The starting design was a 66-residue minibinder that laid two helices against an SRPBCC family protein from Rhodobacterales. All structures and binding effects described here were computed, not measured.

Target sequence: MTSIAKFSAFAAGLLCATSAWPADFQVKRSLELPSSTPLVWQQIGDFCDIDDWHPKVSSCALKAMDGSLVRVLTTDTGEEVTQKRIAREEGLSYTYKTVSSSLPIEKFTATLSVQPGETLLIEWIANFSSDDPDMESVVVDDIEAGLSAIERILASR

Starting binder: NKDEEQLEEIIMSIRFLFQKFQKLMQALQDFQEGESDDDKVEFMDSLEQFLSQYKFLLNLIQEFLQ

Here is the predicted structure of the unmutated complex.
């Protein structure tokens, strides 16, 4: 009698845990450079430039998807990621969403931008949801690796 | 001095514009030969990049001449 009730309570608890909603994340990182740093967007702002500057991207190819600009990335581990450009501000920013990825990440959108001013600010913002709480760290690591590489490329001039 | 730095930036921007033009001509040739949707998107993206670089150069020249 009491043993049956314990099994029922355990099973109900396990089912509740598996029905949890995915969490929403925002990752925002920035890089400050001297305002005199030349030709920044001209070196990073093309949609497939990312395979030239991002250490975790080994190749990039442009494709069409329903008349939209899409990039297909191959990562340093051989994974494919497909991303659609959904907005841009000429010379300043582009916004994209992930269409296909092997990671358990949903509704991924991101903006890479350059903001002139007293200093030149490069900013990368990502919004996504995931069932896996480790995905925030994975996205942070990817964004920070990219910004660190941009800093090295631009600062070495 | 500031004038030398601005002129150097203009000169480098001209070099980038020429590189974008060469890429644009290659993408145009590829599209003419293949006529695929992927070739069309690559050509249109190369044209976008060239025009953006051209506008950037004009803004640099305008700032230098003010």
């Amino acid at each position: 009698m009491t043993s049956i009730a314990k099994f029922s309570a355990f099973a109900a608890g396990l089912l509740c845990a598996t029905s949890a909603w995915p969490a929403d994340f925002q990752v925002k990182r920035s890089l400050e450079l001297p305002s005199s740093t030349p030709l920044v967007w001209q070196q990073i702002g093309d949609f497939c430039d990312i395979d030239d500057w991002h250490p975790k991207v080994s190749s990039c190819a442009l494709k069409a998807m329903d008349g939209s600009l899409v990039r297909v990335l191959t990562t340093d581990t051989g994974e494919e990621v497909t991303q659609k450009r959904i907005a841009r501000e000429e010379g300043l920013s582009y916004t994209y969403k992930t269409v296909s990825s092997s990671l358990p990440i949903e509704k991924f959108t991101a903006t890479l931008s350059v903001q002139p001013g007293e200093t030149l600010l490069i900013e990368w913002i990502a919004n996504f949801s995931s069932d896996d709480p480790d995905m925030e760290s994975v996205v942070v690591d990817d964004i920070e690796a990219g910004l660190s590489a941009i800093e090295r490329i631009l600062a070495s001039r | 001095n500031k004038d030398e730095e601005q002129l150097e930036e203009i000169i480098m921007s001209i070099r980038f514009l020429f590189q974008k033009f060469q890429k644009l001509m290659q993408a145009l040739q590829d599209f003419q030969e293949g006529e695929s949707d992927d070739d069309k998107v690559e050509f249109m993206d190369s044209l976008e990049q060239f025009l953006s670089q051209y506008k950037f150069l004009l803004n640099l020249i305008q700032e230098f001449l003010q």

On the binder's first helix, Glu9, Met12 and Phe16 covered the target's Pro38, Leu39, Gln42 and Gln43, while Lys20 formed a salt bridge with target Asp46. The second helix brought Phe56 to that same patch and ran across the target's strands, where binder Asp38, Val41 and Asp45 met Leu62, Lys63, Ala64 and Leu69. Binder Glu48 paired with target Arg85 and Arg88.

## Design 1

With D38N+Q53I+F56Q, the predicted interface was far worse than the starting one. The model could not place this binder reliably. Removing Asp38's charge beside target Lys63, or Phe56's ring from target Leu39, may have contributed.

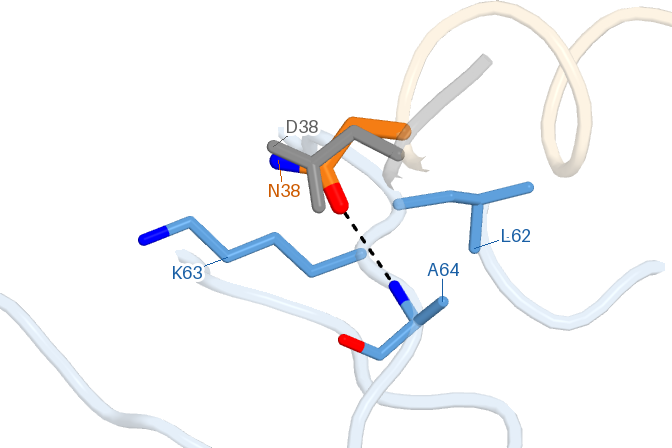
D38N near target Leu62, Lys63 and Ala64, with the old side chain gray, the new one orange and target residues blue. These views use one predicted model apiece and draw its polar contacts as dashes; the description keeps to bonds found in a majority of the models.

## Design 2

After E42V+S52G, predicted affinity was higher, making this the running best. Binder Glu42 had only grazed target Leu62, whereas valine nestled against Leu62 and Lys63. A nonpolar side chain plausibly suited that leucine better, though Gly52 arrived too, largely withdrawing from target Glu90. The gain came despite binder Asp38 losing its salt bridge to target Lys63.

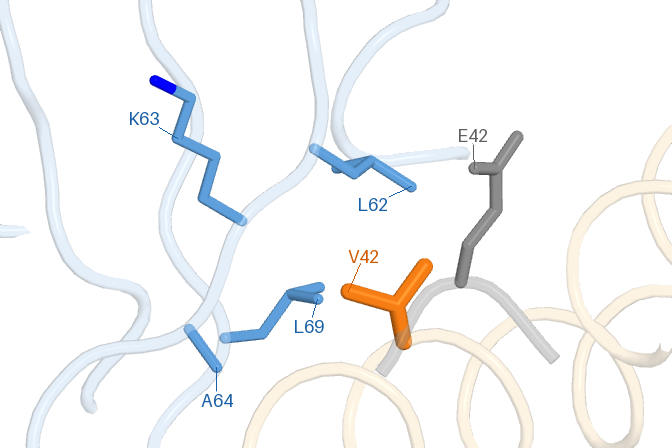
E42V beside target Leu62, Lys63, Ala64 and Leu69.

## Design 3

The model suggested that E9R+K20V+V41I left affinity far lower. Binder Val20 could not keep lysine's salt bridge to target Asp46, and Ile41 lost valine's contact with target Leu69. New polar contacts, from binder Arg9 to the target's Ser36 backbone and from binder Lys23 to Asp46, apparently did not compensate.

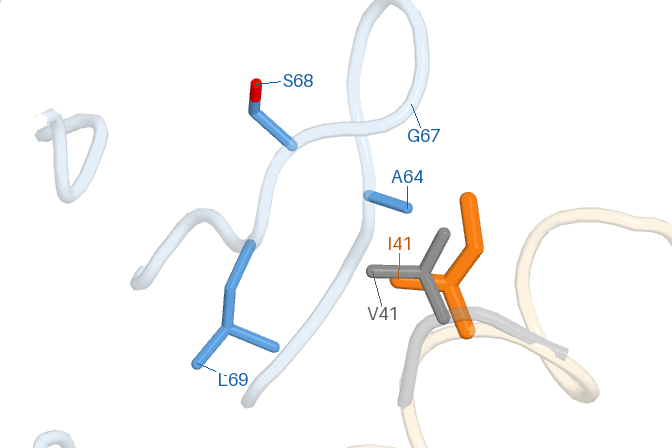
V41I among target Ala64, Gly67, Ser68 and Leu69.

## Design 4

In the E9D+F16L+V42L+G52R variant, predicted recognition about equalled that of the running best, which stayed in place. Binder Leu16 kept the ring's contacts, and Leu42 additionally reached target Ala64. Binder Asp9 and Arg52 made salt bridges to target Arg157 and Glu90, but Arg52 also approached target Arg88, so attraction and repulsion may have cancelled.

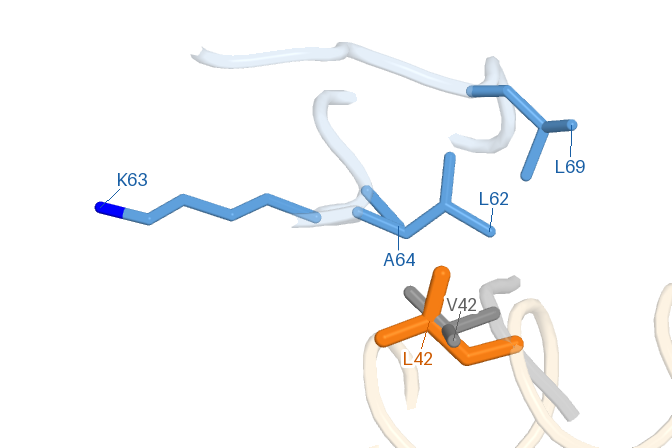
V42L beside target Leu62, Lys63, Ala64 and Leu69.

## Design 5

For modelled binding, V41A+V42A+E48D+L60R was harmful. The binder's alanines covered less of the target, with Ala41 losing Gly67 and Leu69, and Ala42 losing Lys63. That thinner nonpolar contact is a plausible cause, although the shorter Asp48 also gave up the salt bridge to target Arg88. Binder position 60 had no lasting contact either way.

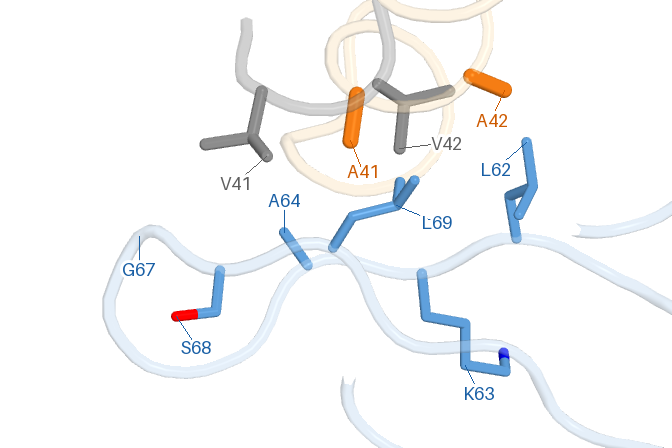
V41A and V42A facing target Leu62, Lys63, Ala64, Gly67 and Leu69.

## Design 6

The prediction for K20Y+D38E+D45Y+E48A was a large loss. No dependable bound arrangement emerged, so only the old contacts offer clues. Binder Lys20, Asp45 and Glu48 had paired with target Asp46, Arg85 and Arg88 respectively, and all three charges disappeared at once.

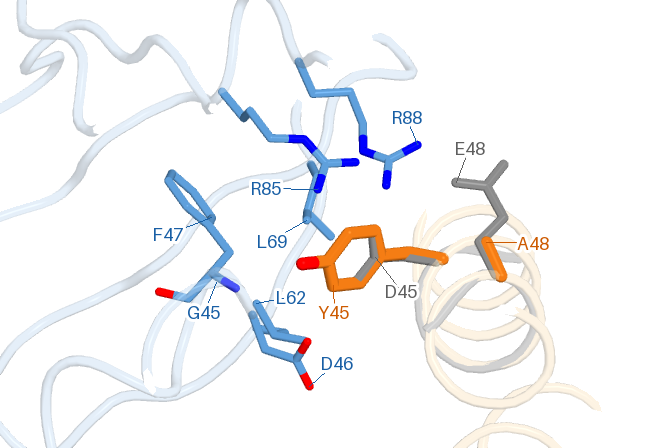
D45Y and E48A, laid onto the earlier design's pose, near target Asp46, Leu62, Leu69, Arg85 and Arg88.

## Design 7

With M12Y+V42E+F56Q, the computed interface was far worse than that of the running best. Binder Glu42 again only brushed target Leu62, and Gln56 lost the ring's contact with target Leu39. Tyr12 reached target Arg157 and the binder's Asp38 salt bridge returned, but these apparently could not replace nonpolar packing at both ends.

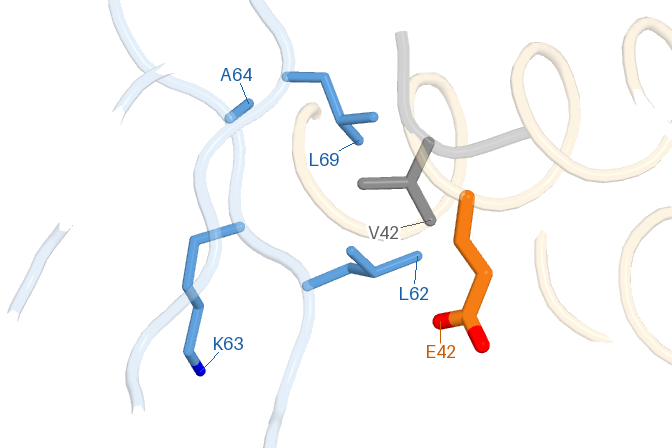
V42E beside target Leu62, Lys63, Ala64 and Leu69.

## Design 8

Following K20E+K23T+D45E, predicted affinity fell steeply. The binder's placement was too uncertain to read. Still, these mutations stripped two positive charges from the binder near target Asp46 and Asp49 and added a negative one, so repulsion is a reasonable suspect. The effect of lengthening binder Asp45 could not be separated.

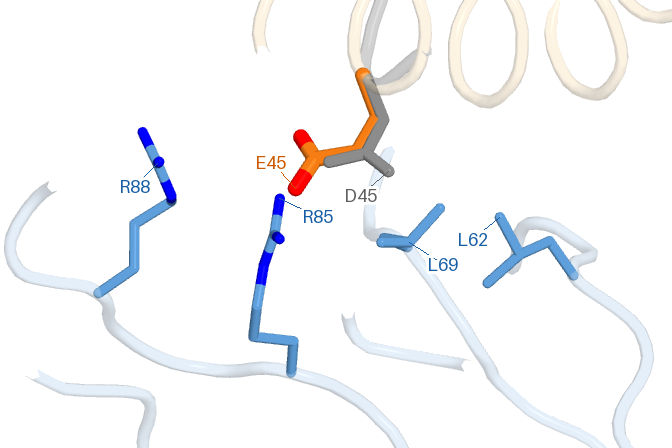
D45E, laid onto the earlier design's pose, near target Leu62, Leu69, Arg85 and Arg88.

## Design 9

The model suggested that D37E+S46R+E48Q raised affinity, and this became the running best. Binder Ser46 had made no lasting contact, but arginine's long side chain reached target Leu62. Gln48 surrendered the salt bridge to target Arg88, so that pair was evidently dispensable here. Binder Glu37 stayed clear of the target. The added reach may have helped, as may the binder's less negative charge.

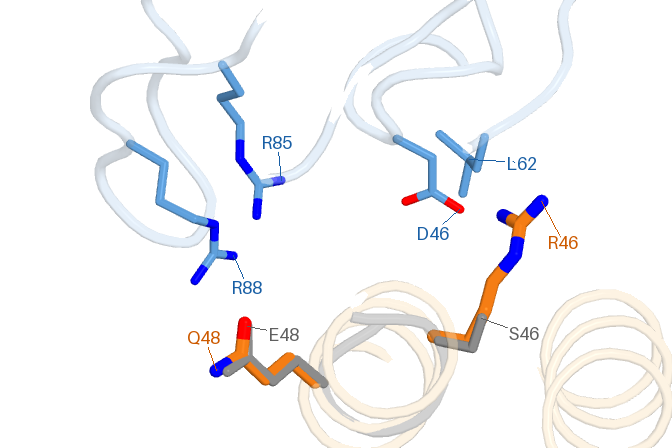
E48Q and S46R with target Asp46, Leu62, Arg85 and Arg88.

## Design 10

In the E9N+M12L+D45A variant, predicted recognition was about the same, and the running best was kept. Binder Leu12 sat on target Leu39 as methionine had, while Asn9 traded its Leu39 contact for a hydrogen bond to target Arg157. Binder Ala45 still touched target Leu69 but lost the salt bridge to Arg85, at no evident net cost.

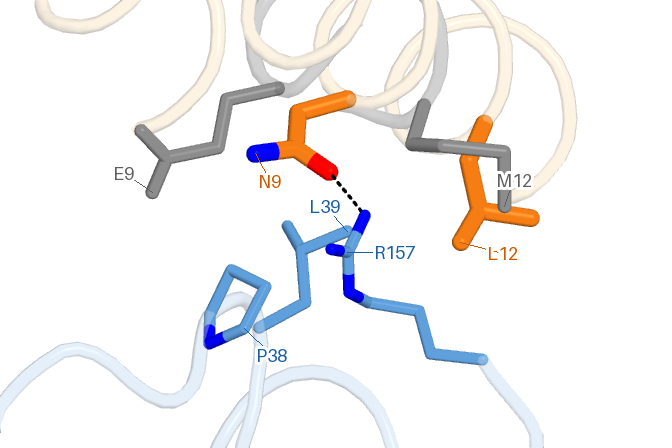
E9N and M12L near target Pro38, Leu39 and Arg157.

## Design 11

For modelled binding, M12L+F16I+D39S+F56V was beneficial, giving a new running best. Binder Leu12 now spanned target Pro38, Leu39 and Arg157, and Ile16 kept the ring's three partners. Val56 only skimmed the target, and Ser39 stayed off it. Binder Lys20 gained a hydrogen bond to the target's Gln42 backbone, and binder Arg46 paired with target Asp46. Replacing two bulky rings may have let the helices seat better.

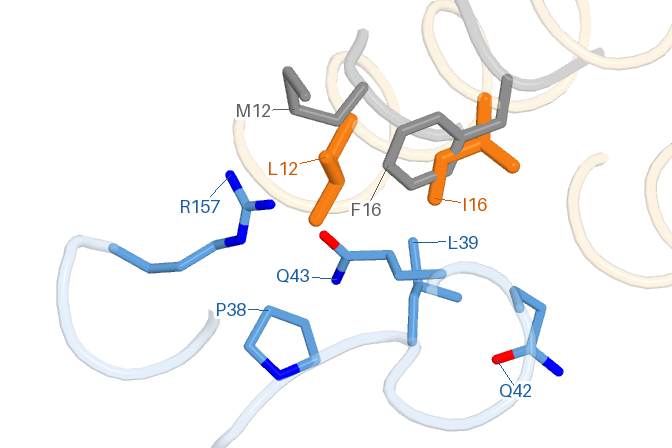
F16I and M12L against target Pro38, Leu39, Gln42, Gln43 and Arg157.

## Design 12

The prediction for D38W+Q48G+Q49K+V56Y was a heavy loss, with no trustworthy placement to inspect. Tryptophan added bulk where binder Asp38 had met target Ala64, and Gly48 may have weakened the helix. Lys49 and Tyr56 changed charge and size elsewhere, leaving the cause unresolved.

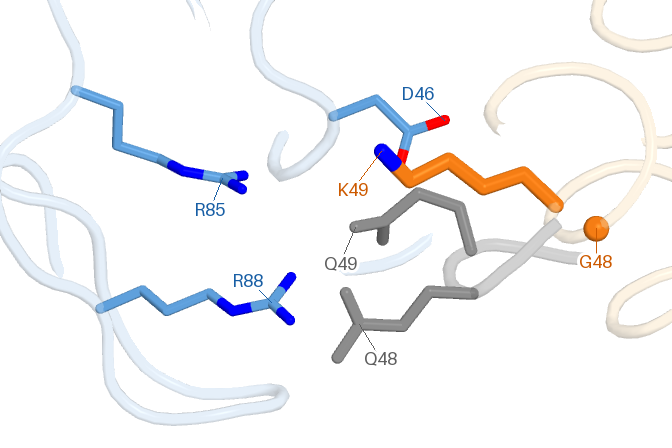
Q49K and Q48G near target Asp46, Arg85 and Arg88.

## Design 13

With E9D+L12A+K20E+L60Q, the predicted interface was far worse. Binder Ala12 hardly reached the patch that leucine had covered. Glu20 lost both of lysine's interactions and put a negative charge beside target Asp46 and Asp49. Either could explain the drop, which binder Asp9's new salt bridge to target Arg157 did not prevent. Position 60 remained marginal.

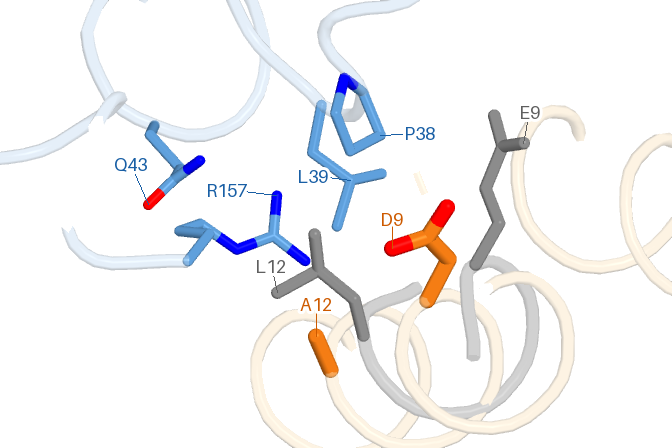
E9D and L12A near target Pro38, Leu39, Gln43 and Arg157.

## Design 14

After E9F+K20R+R46H, predicted affinity was lower. Binder Arg20 kept lysine's interactions and added a salt bridge to target Asp49. However, binder His46 lost arginine's pairing with target Asp46, and Phe9 touched target Pro38 but no longer Leu39. Those losses may have outweighed the extra bridge.

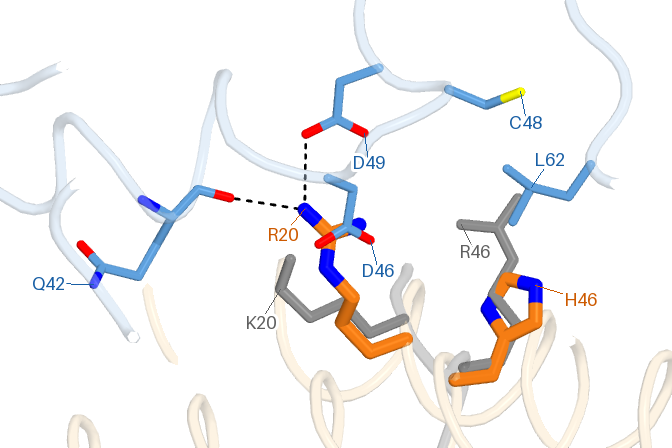
K20R and R46H with target Gln42, Asp46, Cys48, Asp49 and Leu62.

## Design 15

The model suggested that L12V+V42M lowered affinity. The shorter binder Val12 no longer reached target Arg157, while Met42 shifted from target Lys63 toward Ala61. Neighbouring binder residues changed partners too, hinting that side chain size and shape mattered even when both positions stayed nonpolar.

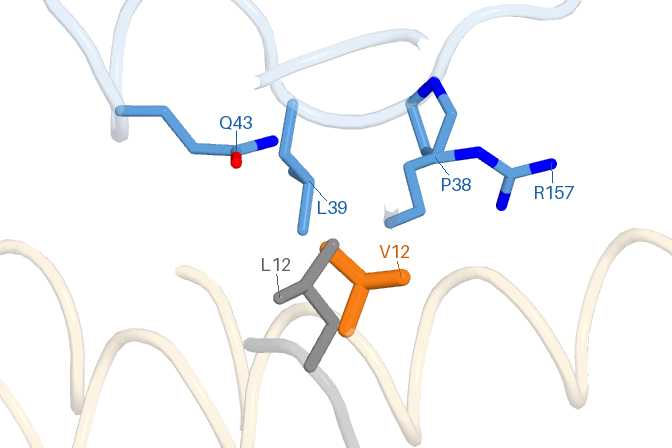
L12V near target Pro38, Leu39, Gln43 and Arg157.

## Design 16

In the L12A+I16Y+V56I variant, predicted recognition was much poorer. Binder Ala12 again left target Leu39 largely uncovered. Tyr16 gained a hydrogen bond to target Gln43 but lost contact with Gln42, which binder Ile56 picked up. Lys20's backbone hydrogen bond to the target also vanished, suggesting a disturbed first helix.

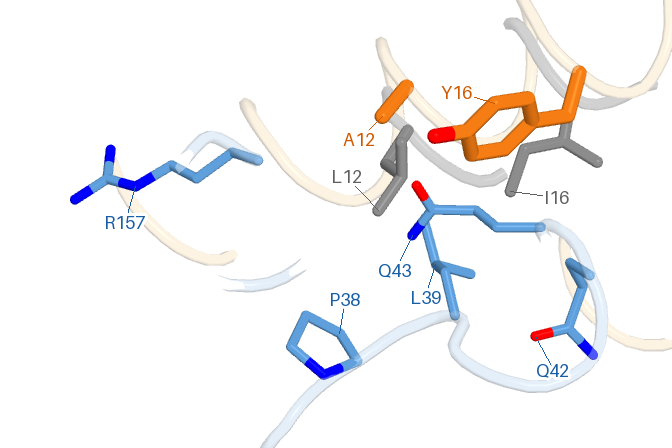
I16Y and L12A against target Pro38, Leu39, Gln42, Gln43 and Arg157.

## Design 17

For modelled binding, I16V+V41I+Q49K+V56S was detrimental. Binder Val16 kept only target Gln43, Ser56 slipped off target Leu39, and Ile41 again missed target Leu69. Binder Lys49 sat near the like-charged target Arg85, and two salt bridges disappeared, so the cost was probably shared.

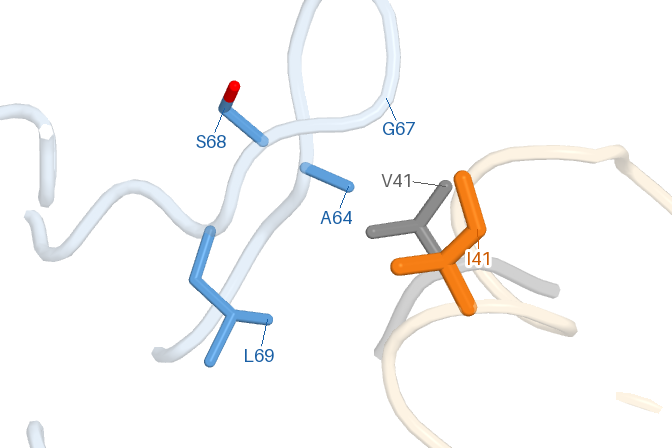
V41I among target Ala64, Gly67, Ser68 and Leu69.

## The resulting binder

Design 11 was the overall best, carrying the mutations from designs 2, 9 and 11. Its interface was confidently modelled, and its predicted binding was far better than the start's.

Final binder: NKDEEQLEEIILSIRILFQKFQKLMQALQDFQEGESEDSKVVFMDRLQQFLGQYKVLLNLIQEFLQ

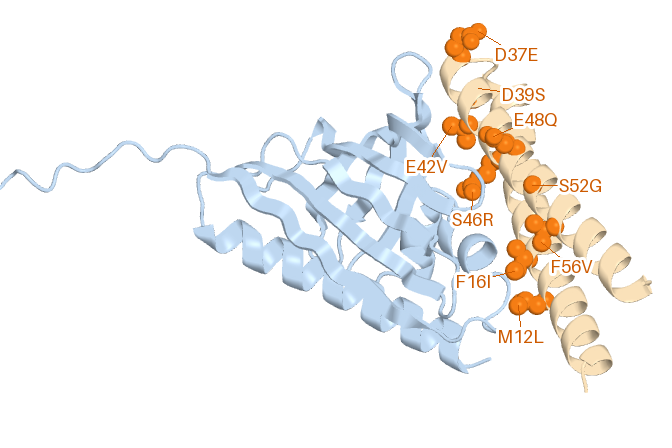
The final complex, with the target pale blue, the binder pale orange and side chains that differ from the start as orange spheres.

## What this target wants

Because mutations always came in groups, these preferences are inferences. The predictions favor two nonpolar contact patches with positive charge between them. Over target Pro38, Leu39, Gln42 and Gln43, they favor medium aliphatic side chains, with leucine at binder position 12 and isoleucine at 16. Valine sufficed at 56. Over target Leu62, Lys63, Ala64 and Leu69, they favor valine at binder 41 and valine, or perhaps leucine, at 42.

Between the patches, they favor binder Lys20 and Arg46 facing target Asp46, with Lys23 meeting target Asp49 and Asp52. Salt bridges to target Lys63, Arg85 and Arg88 looked more negotiable.

The predictions argue against an acidic or neutral residue at binder 20, shrinking 12 or 16, alanine or isoleucine at 41, glutamate at 42 and a polar residue at 56. Extra salt bridges did not rescue designs that gave up the central packing or charge pairing.